Scientist: The target is a SAM-dependent DNA methyltransferase from Methylocystaceae, possibly just one domain: MTLPRGARAIMASRREPPTSLDFFPTPPWATRALVEYVLEPNGFEPKLMRAWDPCCGEGHMAETLKESFGDVEASDIFDYGRGYRLADVLETGVIYDNRADLVITNPPFNIALDIALAVLSRWRFEGLFLLMRTSWLESEERYRKLFSFYPPDVFAPFVERVPMVKGRYDPKASSATSYAWIGWMNPETFRASAGPAITFIPPCRKRLETKADIRRWCAPAAAPLFDGAP

The starting design is a 75-residue minibinder: MSFSERARLSDEQIDVLIDGMRRLGGDSGVDEALRRAEDADDDSERLAAANELLYFLSQQNDDADDILDAIRRAR

Backbone model:
């Protein structure tokens, strides 16, 4: 089997389904933990800032960010049926046209490197924060292309398990993996005084996960109040 | 002594990158970034063009590794 010359460009078409995308909706409490334990301590003021989630999926992260940010833009390359903007973050004009202050996203593992490189090489933002499995740091390729030239400013691992389930937010899931917020900050605005910082996110799920999150994201579609009995 | 800036490329590292990208070639985006790096009036614009070239280099496969290594070895 041979691939055509333009196979990469064809796969980047906005019409192609993203069948290789790993969609793992972000528990709302994990997004709130970013704000409380990473952003505010580093001097960000979300109420005065605009966030962009370019891999928003069904909106779990973007809608939670709206609790804290002055404005939130959400987009994805695939239409999950929630009315978010269709855009490929890797297309040349999409980053340049965006006016957000922070890029905050839980990207598919297989394109996270490309997203980080595209954002960081242009420095149009005050920061980039990725929610990633900690094993994302273990790669010679990502070291050669990303970490050696753009070392993260923040490594903020969760000390408790974050239940990440493919395709859904399931607070009852028992299978959790190690996750961290990994961040880069614009040096003209923020400076690390002692080098990259490790910030342990303490046990916080019990306080930060709410019954409203369960109703909003885990409930079946609402049934009509009346069933139409004549 | 941590560096949280854009890729911290010395003048020598930028020269290695430009020379490598010239030899590798690329699309019109690469050609435009090379022109911007060569035409830059100050160090800030030159570094910005170099960061964009580094992005394009990272999208290459086999030949990119040798150039990336050469940049890291340069001071």
């Amino acid at each position: 089997m041979t691939l055509p010359r333009g196979a990469r460009a064809i796969m980047a078409s906005r019409r192609e389904p993203p069948t290789s995308l790993d969609f793992f909706p972000t528990p709302p409490w994990a997004t709130r933990a970013l704000v409380e334990y990473v952003l505010e301590p580093n001097g960000f003021e979300p109420k005065l800032m605009r966030a962009w989630d370019p891999c928003c999926g069904e909106g779990h992260m973007a809608e939670t960010l709206k609790e804290s940010f002055g404005d939130v833009e959400a987009s994805d390359i695939f239409d999950y049926g929630r009315g978010y903007r269709l855009a490929d973050v890797l297309e040349t004009g999409v980053i340049y046209d965006n006016r957000a202050d922070l890029v905050i996203t839980n990207p598919p593992f297989n394109i996270a490197l490309d997203i980080a490189l595209a954002v960081l090489s242009r420095w149009r933002f005050e920061g980039l924060f990725l929610l990633m499995r900690t094993s994302w740091l273990e790669s010679e390729e990502r070291y050669r292309k990303l970490f050696s030239f753009y070392p993260p400013d923040v490594f903020a691992p969760f000390v408790e398990r974050v239940p990440m389930v493919k395709g859904r937010y399931d607070p009852k899931a028992s299978s959790a993996t190690s996750y961290a917020w990994i961040g880069w900050m614009n040096p003209e605005t923020f400076r690390a005084s002692a080098g990259p910082a490790i910030t342990f996110i303490p046990p916080c799920r019990k306080r930060l996960e709410t019954k409203a999150d369960i109703r909003r994201w885990c409930a079946p579609a609402a049934a009509p109040l009346f069933d139409g009995a004549p | 002594m941590s560096f949280s800036e854009r890729a911290r490329l010395s003048d020598e590292q930028i020269d290695v990158l430009i020379d490598g990208m010239r030899r590798l070639g690329g699309d019109s985006g690469v050609d435009e970034a090379l022109r911007r790096a060569e035409d830059a009036d100050d160090d800030s614009e030159r570094l910005a063009a170099a960061n964009e070239l580094l992005y394009f280099l990272s999208q290459q496969n086999d030949d990119a590794d040798d150039i990336l290594d050469a940049i890291r070895r340069a001071r």

Where does it sit?

Colleague: Its opening loop and third and fourth helices meet a largely helical patch, with the target's Phe149, Tyr150 and Trp123 near charged Arg122, Arg144 and Lys145. Every structure and outcome here is computed, not measured. Each round edits the best design so far, the parent.

Scientist: Good or bad for binding: tyrosine 55 to proline?

Colleague: Bad, by prediction. The binder's Tyr55 rests against the target's Leu117 and Ala118. Proline removes that ring and probably distorts the third helix, and no reliable pose emerges.

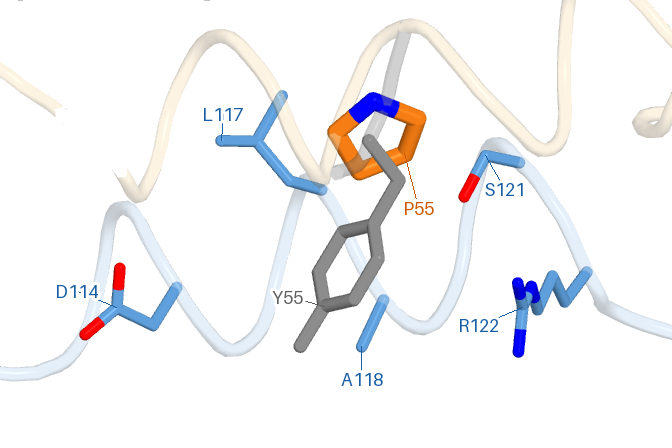
Tyrosine 55 to proline near target Leu117 and Ala118, with the old side chain gray, the new orange and target residues blue. Here and below, any dashes link polar atoms that lie close in one sampled model; the text goes by what most predictions agree on, which may be fewer bonds.

Scientist: Does the alanine 7 to leucine variant hold on more tightly?

Colleague: Seemingly not; its predicted grip loosens. Ala7, in the opening loop, tucks against the target's Phe149 and Tyr150. The variant's placement is uncertain, perhaps because leucine lacks room.

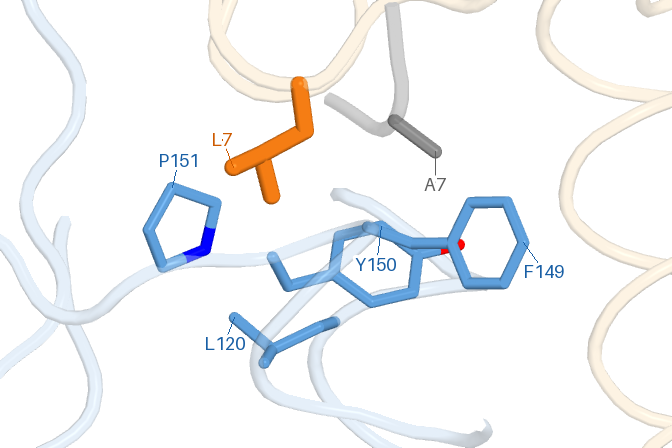
Alanine 7 to leucine beside target Phe149 and Tyr150.

Scientist: Would you expect arginine 6 to methionine to destabilise the complex?

Colleague: No, predicted stability stays about the same. Arg6 lies against the target's Trp123, whereas methionine only grazes Tyr150. The binder shifts and its Glu5 meets Trp123 instead, possibly compensating. The parent stays.

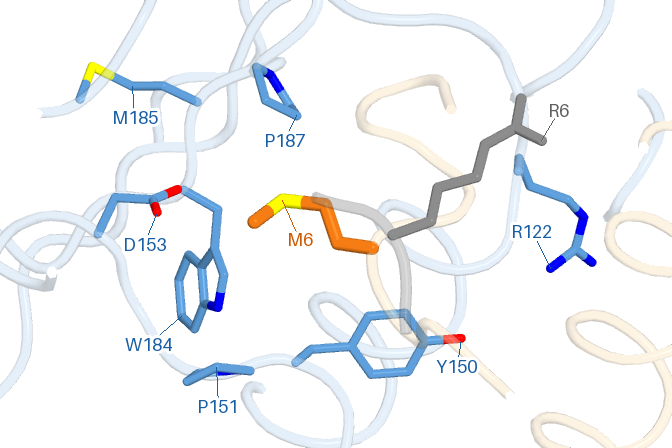
Arginine 6 to methionine near target Arg122 and Tyr150.

Scientist: With tyrosine 55 to histidine and glutamine 60 to leucine, is binding tighter than the parent's?

Colleague: No, it is predicted to be looser. Smaller, more polar histidine may cover the target's Leu117 and Ala118 poorly, while the binder's Gln60 only brushed Lys145. The pose is unresolved, and either edit could be responsible.

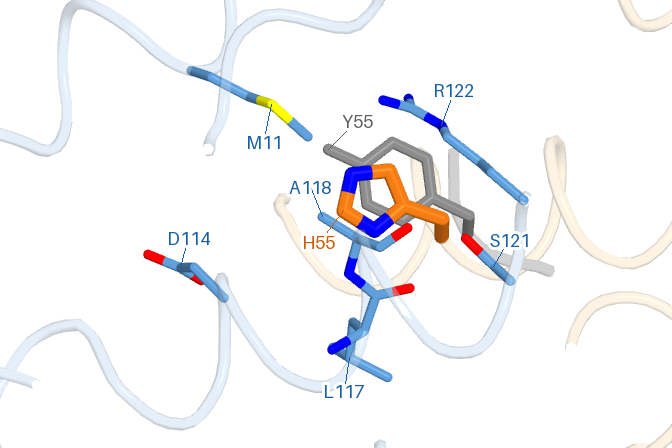
Tyrosine 55 to histidine near target Leu117 and Ala118.

Scientist: Stronger binder, weaker binder or no change: glutamate 52 to aspartate with serine 58 to glycine?

Colleague: Weaker, as modelled, with no dependable pose. In the binder's third helix, Glu52 hydrogen-bonds to the target's Tyr96 and forms a salt bridge with Arg122, while Ser58 meets Lys145 through packing and a backbone hydrogen bond. Aspartate may fall short, and glycine may loosen the helix.

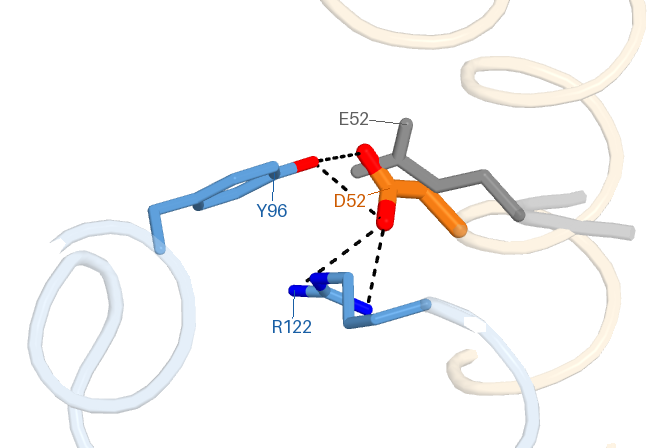
Glutamate 52 to aspartate near target Tyr96 and Arg122.

Scientist: Is asparagine 51 to tyrosine with glutamine 60 to tryptophan good or bad for binding?

Colleague: Predicted to be bad. The binder's Asn51 fits against the target's Ser121 and hydrogen-bonds to Tyr150, which a bulky ring might disrupt. Tryptophan adds bulk at a marginal loop contact. With the docking uncertain, their effects can't be separated.

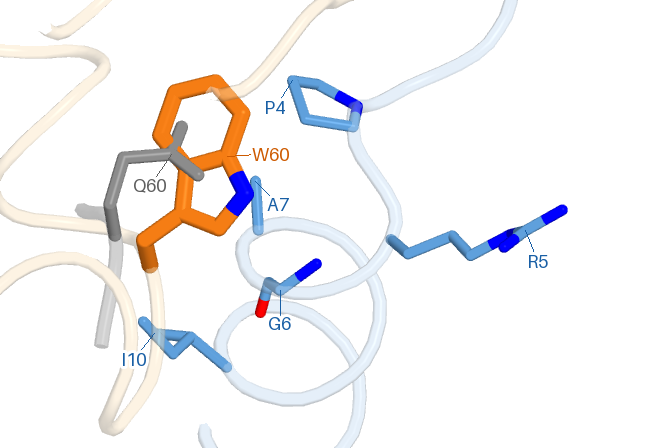
Glutamine 60 to tryptophan near target Pro4, Arg5 and Ile10.

Scientist: Do arginine 6 to lysine and isoleucine 71 to glutamate tighten the hold?

Colleague: Seemingly not; the modelled hold slackens and the pose becomes unreliable. Lysine keeps the charge beside the target's Trp123. I suspect the fourth-helix edit more, since it replaces nonpolar packing on the target's Phe149 with a charge, but neither is isolated.

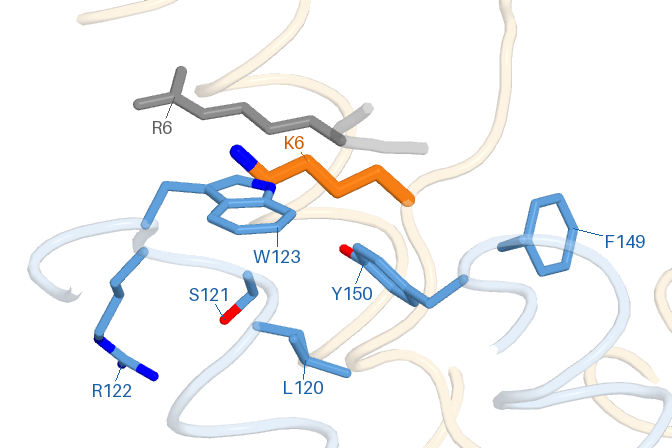
Arginine 6 to lysine near target Trp123, with the variant laid onto the parent's pose.

Scientist: Would glutamate 5 to leucine destabilise the complex?

Colleague: No, the predicted complex is stabilised. Glu5 only skims the target's Trp123 and Pro187. The binder shifts, and leucine nestles against the target's Leu120, Gly127, Trp184, Met185 and Asn186. This largely nonpolar pocket plausibly suits a hydrocarbon better than a carboxylate. The variant becomes the parent.

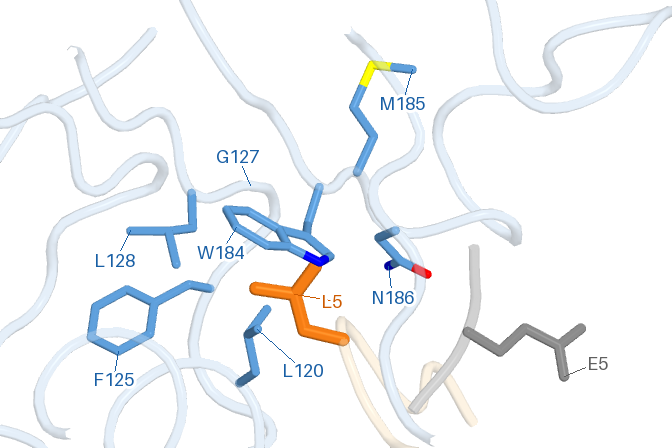
Glutamate 5 to leucine near target Leu120, Trp184 and Met185, with the old binder laid onto the new pose.

Scientist: Does leucine 5 to tyrosine with asparagine 51 to tyrosine bind more tightly than this parent?

Colleague: No, less tightly by prediction, without a trustworthy pose. Tyrosine may overfill Leu5's pocket, and Asn51's hydrogen bond to the target's Tyr150 is again at stake.

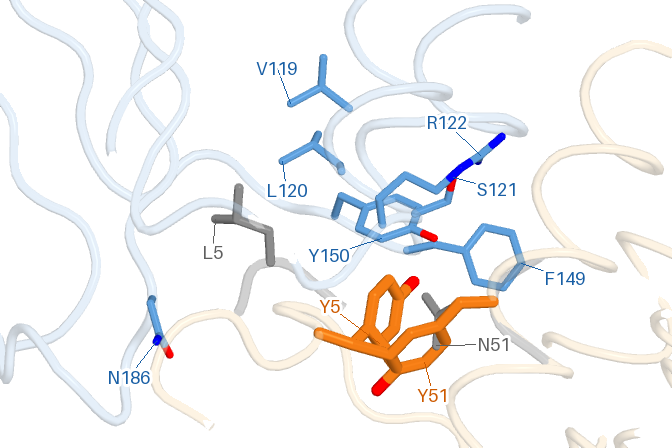
Leucine 5 to tyrosine and asparagine 51 to tyrosine near target Leu120, Ser121 and Tyr150, with the variant laid onto the parent's pose.

Scientist: Stronger, weaker or unchanged: aspartate 65 to glutamate with arginine 72 to tyrosine?

Colleague: A weaker binder is predicted, its position unclear. In the binder's fourth helix, Asp65 pairs with the target's Arg144. Arg72 hydrogen-bonds to Ser148 and Arg144's backbone and leans on Phe149. Glutamate keeps the charge, but tyrosine probably cannot reproduce arginine's bonds. Either edit may contribute.

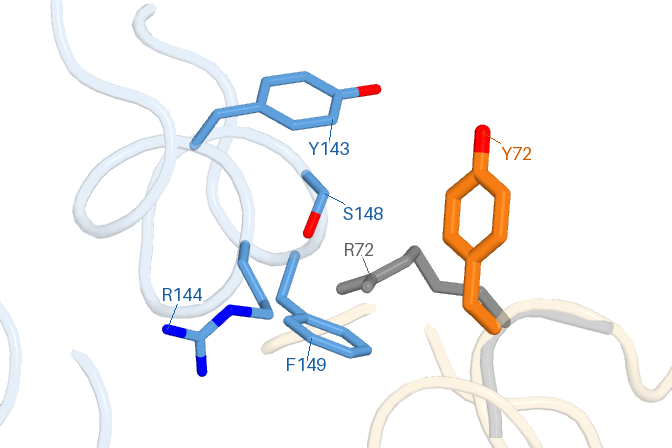
Arginine 72 to tyrosine near target Arg144, Ser148 and Phe149.

Scientist: Good or bad: phenylalanine 3 to lysine with arginine 6 to phenylalanine?

Colleague: Good for predicted binding, and both carry forward. Phe3 hardly reaches the target's Trp123 and Asn186, whereas lysine lies against its oppositely charged Glu126. The binder's Phe6 keeps the Trp123 contact and adds Ser121 and Arg122, perhaps helped by removing a positive charge near that arginine. Neither edit earns the credit alone.

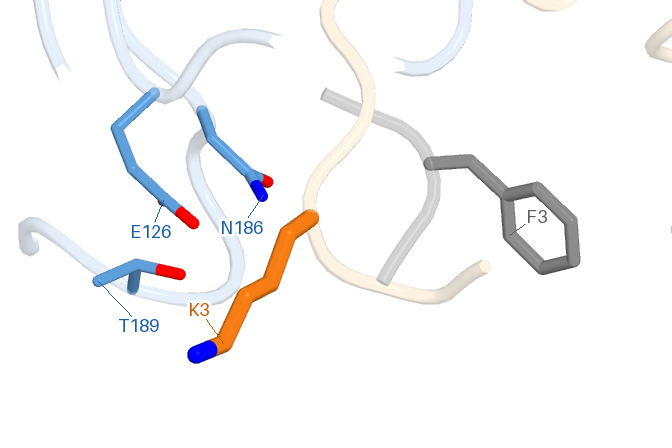
Phenylalanine 3 to lysine near target Glu126 and Asn186, with the old binder laid onto the new pose.

Scientist: Do serine 4 to leucine and leucine 5 to arginine strengthen the grip?

Colleague: Seemingly not; the predicted grip loosens greatly. The binder moves, and position 4 trades packing on the target's Trp123 for glancing contacts. Arg5 forms a salt bridge with the target's Asp153 but gives up the Leu120 and Met185 pocket, probably a poor exchange.

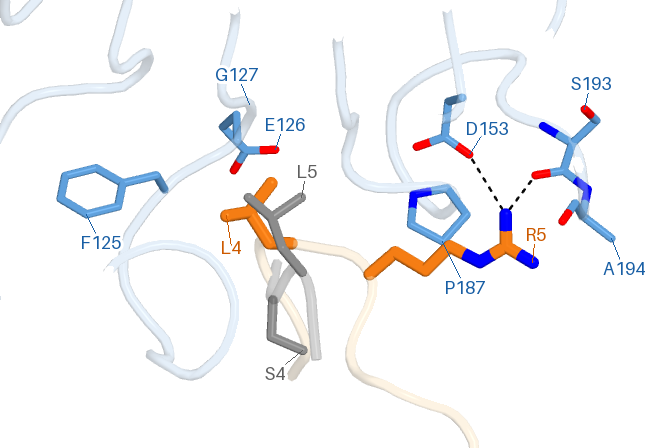
Leucine 5 to arginine and serine 4 to leucine near target Phe125, Asp153 and Pro187.

Scientist: Would you expect alanine 7 to arginine with leucine 68 to histidine to destabilise the complex?

Colleague: Yes, severely, in the prediction, and no convincing pose remains. Both original binder residues touch the target's Phe149, Leu68 from the fourth helix. Bulk at position 7 and polarity at either position may spoil that packing.

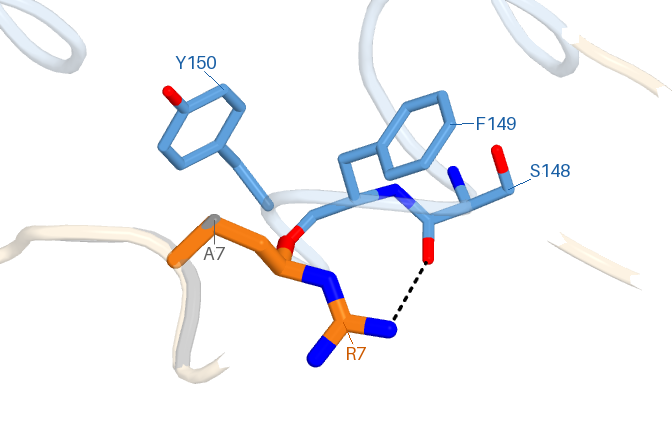
Alanine 7 to arginine near target Phe149 and Tyr150.

Scientist: Is binding tighter than the parent's with phenylalanine 6 to histidine and leucine 54 to arginine?

Colleague: No, it is computed to be far looser, with the arrangement in doubt. Histidine may replace Phe6 poorly against the target's Trp123. Arginine brings charge to the third helix where Leu54 covers the target's Phe149 and Tyr150, which is probably costly.

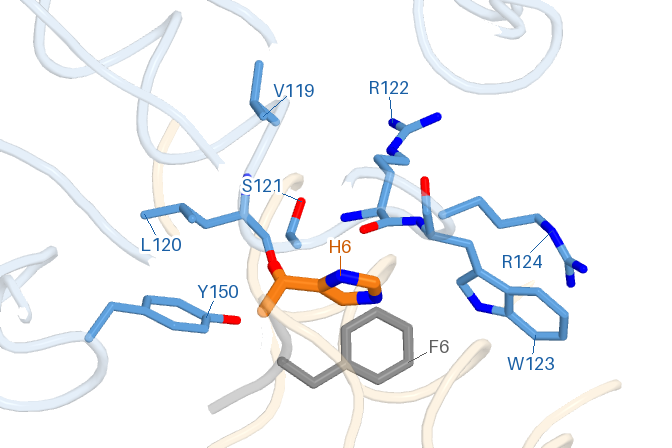
Phenylalanine 6 to histidine near target Ser121, Arg122 and Trp123.

Scientist: Stronger, weaker or unchanged: alanine 7 to phenylalanine with asparagine 51 to tyrosine?

Colleague: Much weaker, as predicted, with no credible docking. Both original residues meet the target's Tyr150, so rings may crowd it. Every enlargement of Ala7 fares worse, as does every variant with Tyr51, though that edit never appears alone.

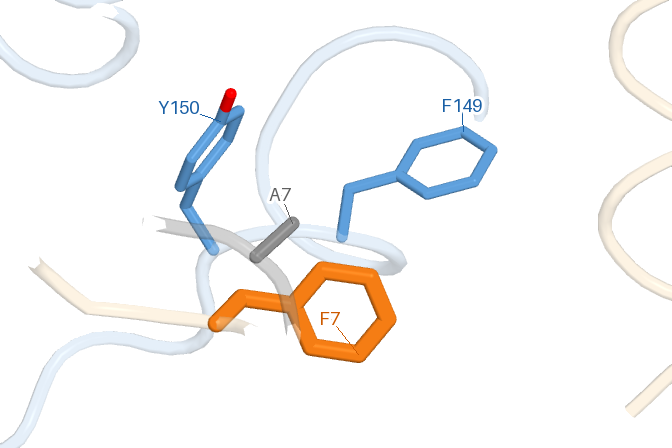
Alanine 7 to phenylalanine beside target Phe149 and Tyr150.

Scientist: Good or bad for binding: methionine 1 to tyrosine with aspartate 65 to asparagine?

Colleague: Good, by prediction, and both are kept. Tyrosine lies on the target's Trp123, as methionine does. Asn65 still touches the target's Arg144 but loses the salt bridge. The binder's Leu68 gains contact with Arg144, while its Arg72 sits close to that like charge. These contacts don't clearly explain the gain.

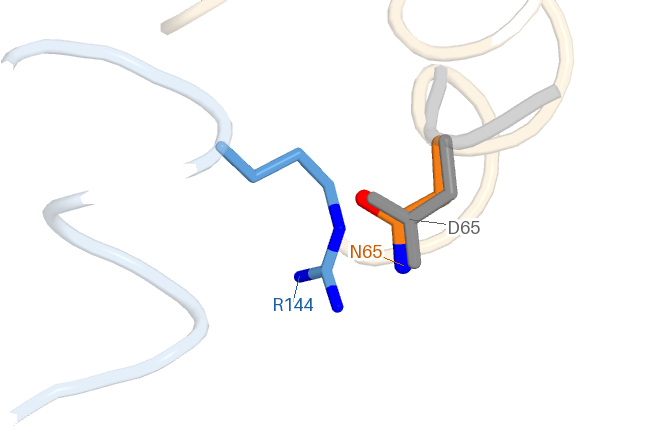
Aspartate 65 to asparagine beside target Arg144.

Scientist: Which design is best overall?

Colleague: That one, with far stronger predicted binding than the start and a confidently modelled interface. It carries Tyr1, Lys3, Leu5, Phe6 and Asn65: YSKSLFARLSDEQIDVLIDGMRRLGGDSGVDEALRRAEDADDDSERLAAANELLYFLSQQNDDANDILDAIRRAR

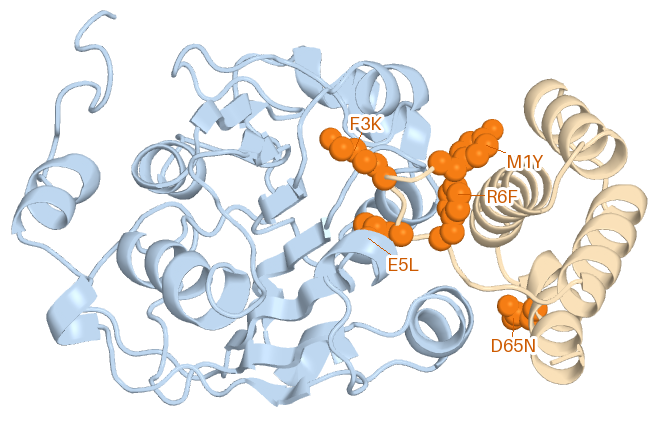
The final complex, target pale blue and binder pale orange, with side chains that differ from the start as orange spheres.

Scientist: What does this target want from a binder?

Colleague: The predictions favor leucine at binder position 5, in the target's Leu120 and Met185 pocket; this is the one gain isolated to a single edit. They also favor, within paired edits, aromatics at 1 and 6 against the target's Trp123, and lysine at 3, which finally lies on Glu126 and forms a salt bridge with Asp101.

Around the target's Phe149 and Tyr150, they favor small Ala7, nonpolar Leu54, Leu68 and Ile71, and hydrogen-bonding Asn51. The binder's Tyr55 covers target Leu117 and Ala118, and its Arg72 bonds to Ser148 and Arg144's backbone. Position 65 appears not to need a negative charge.

They disfavor bulk at 7 and proline at 55. On evidence from paired edits, they also disfavor tyrosine at 51 and charges at the nonpolar contacts, even when a new salt bridge forms.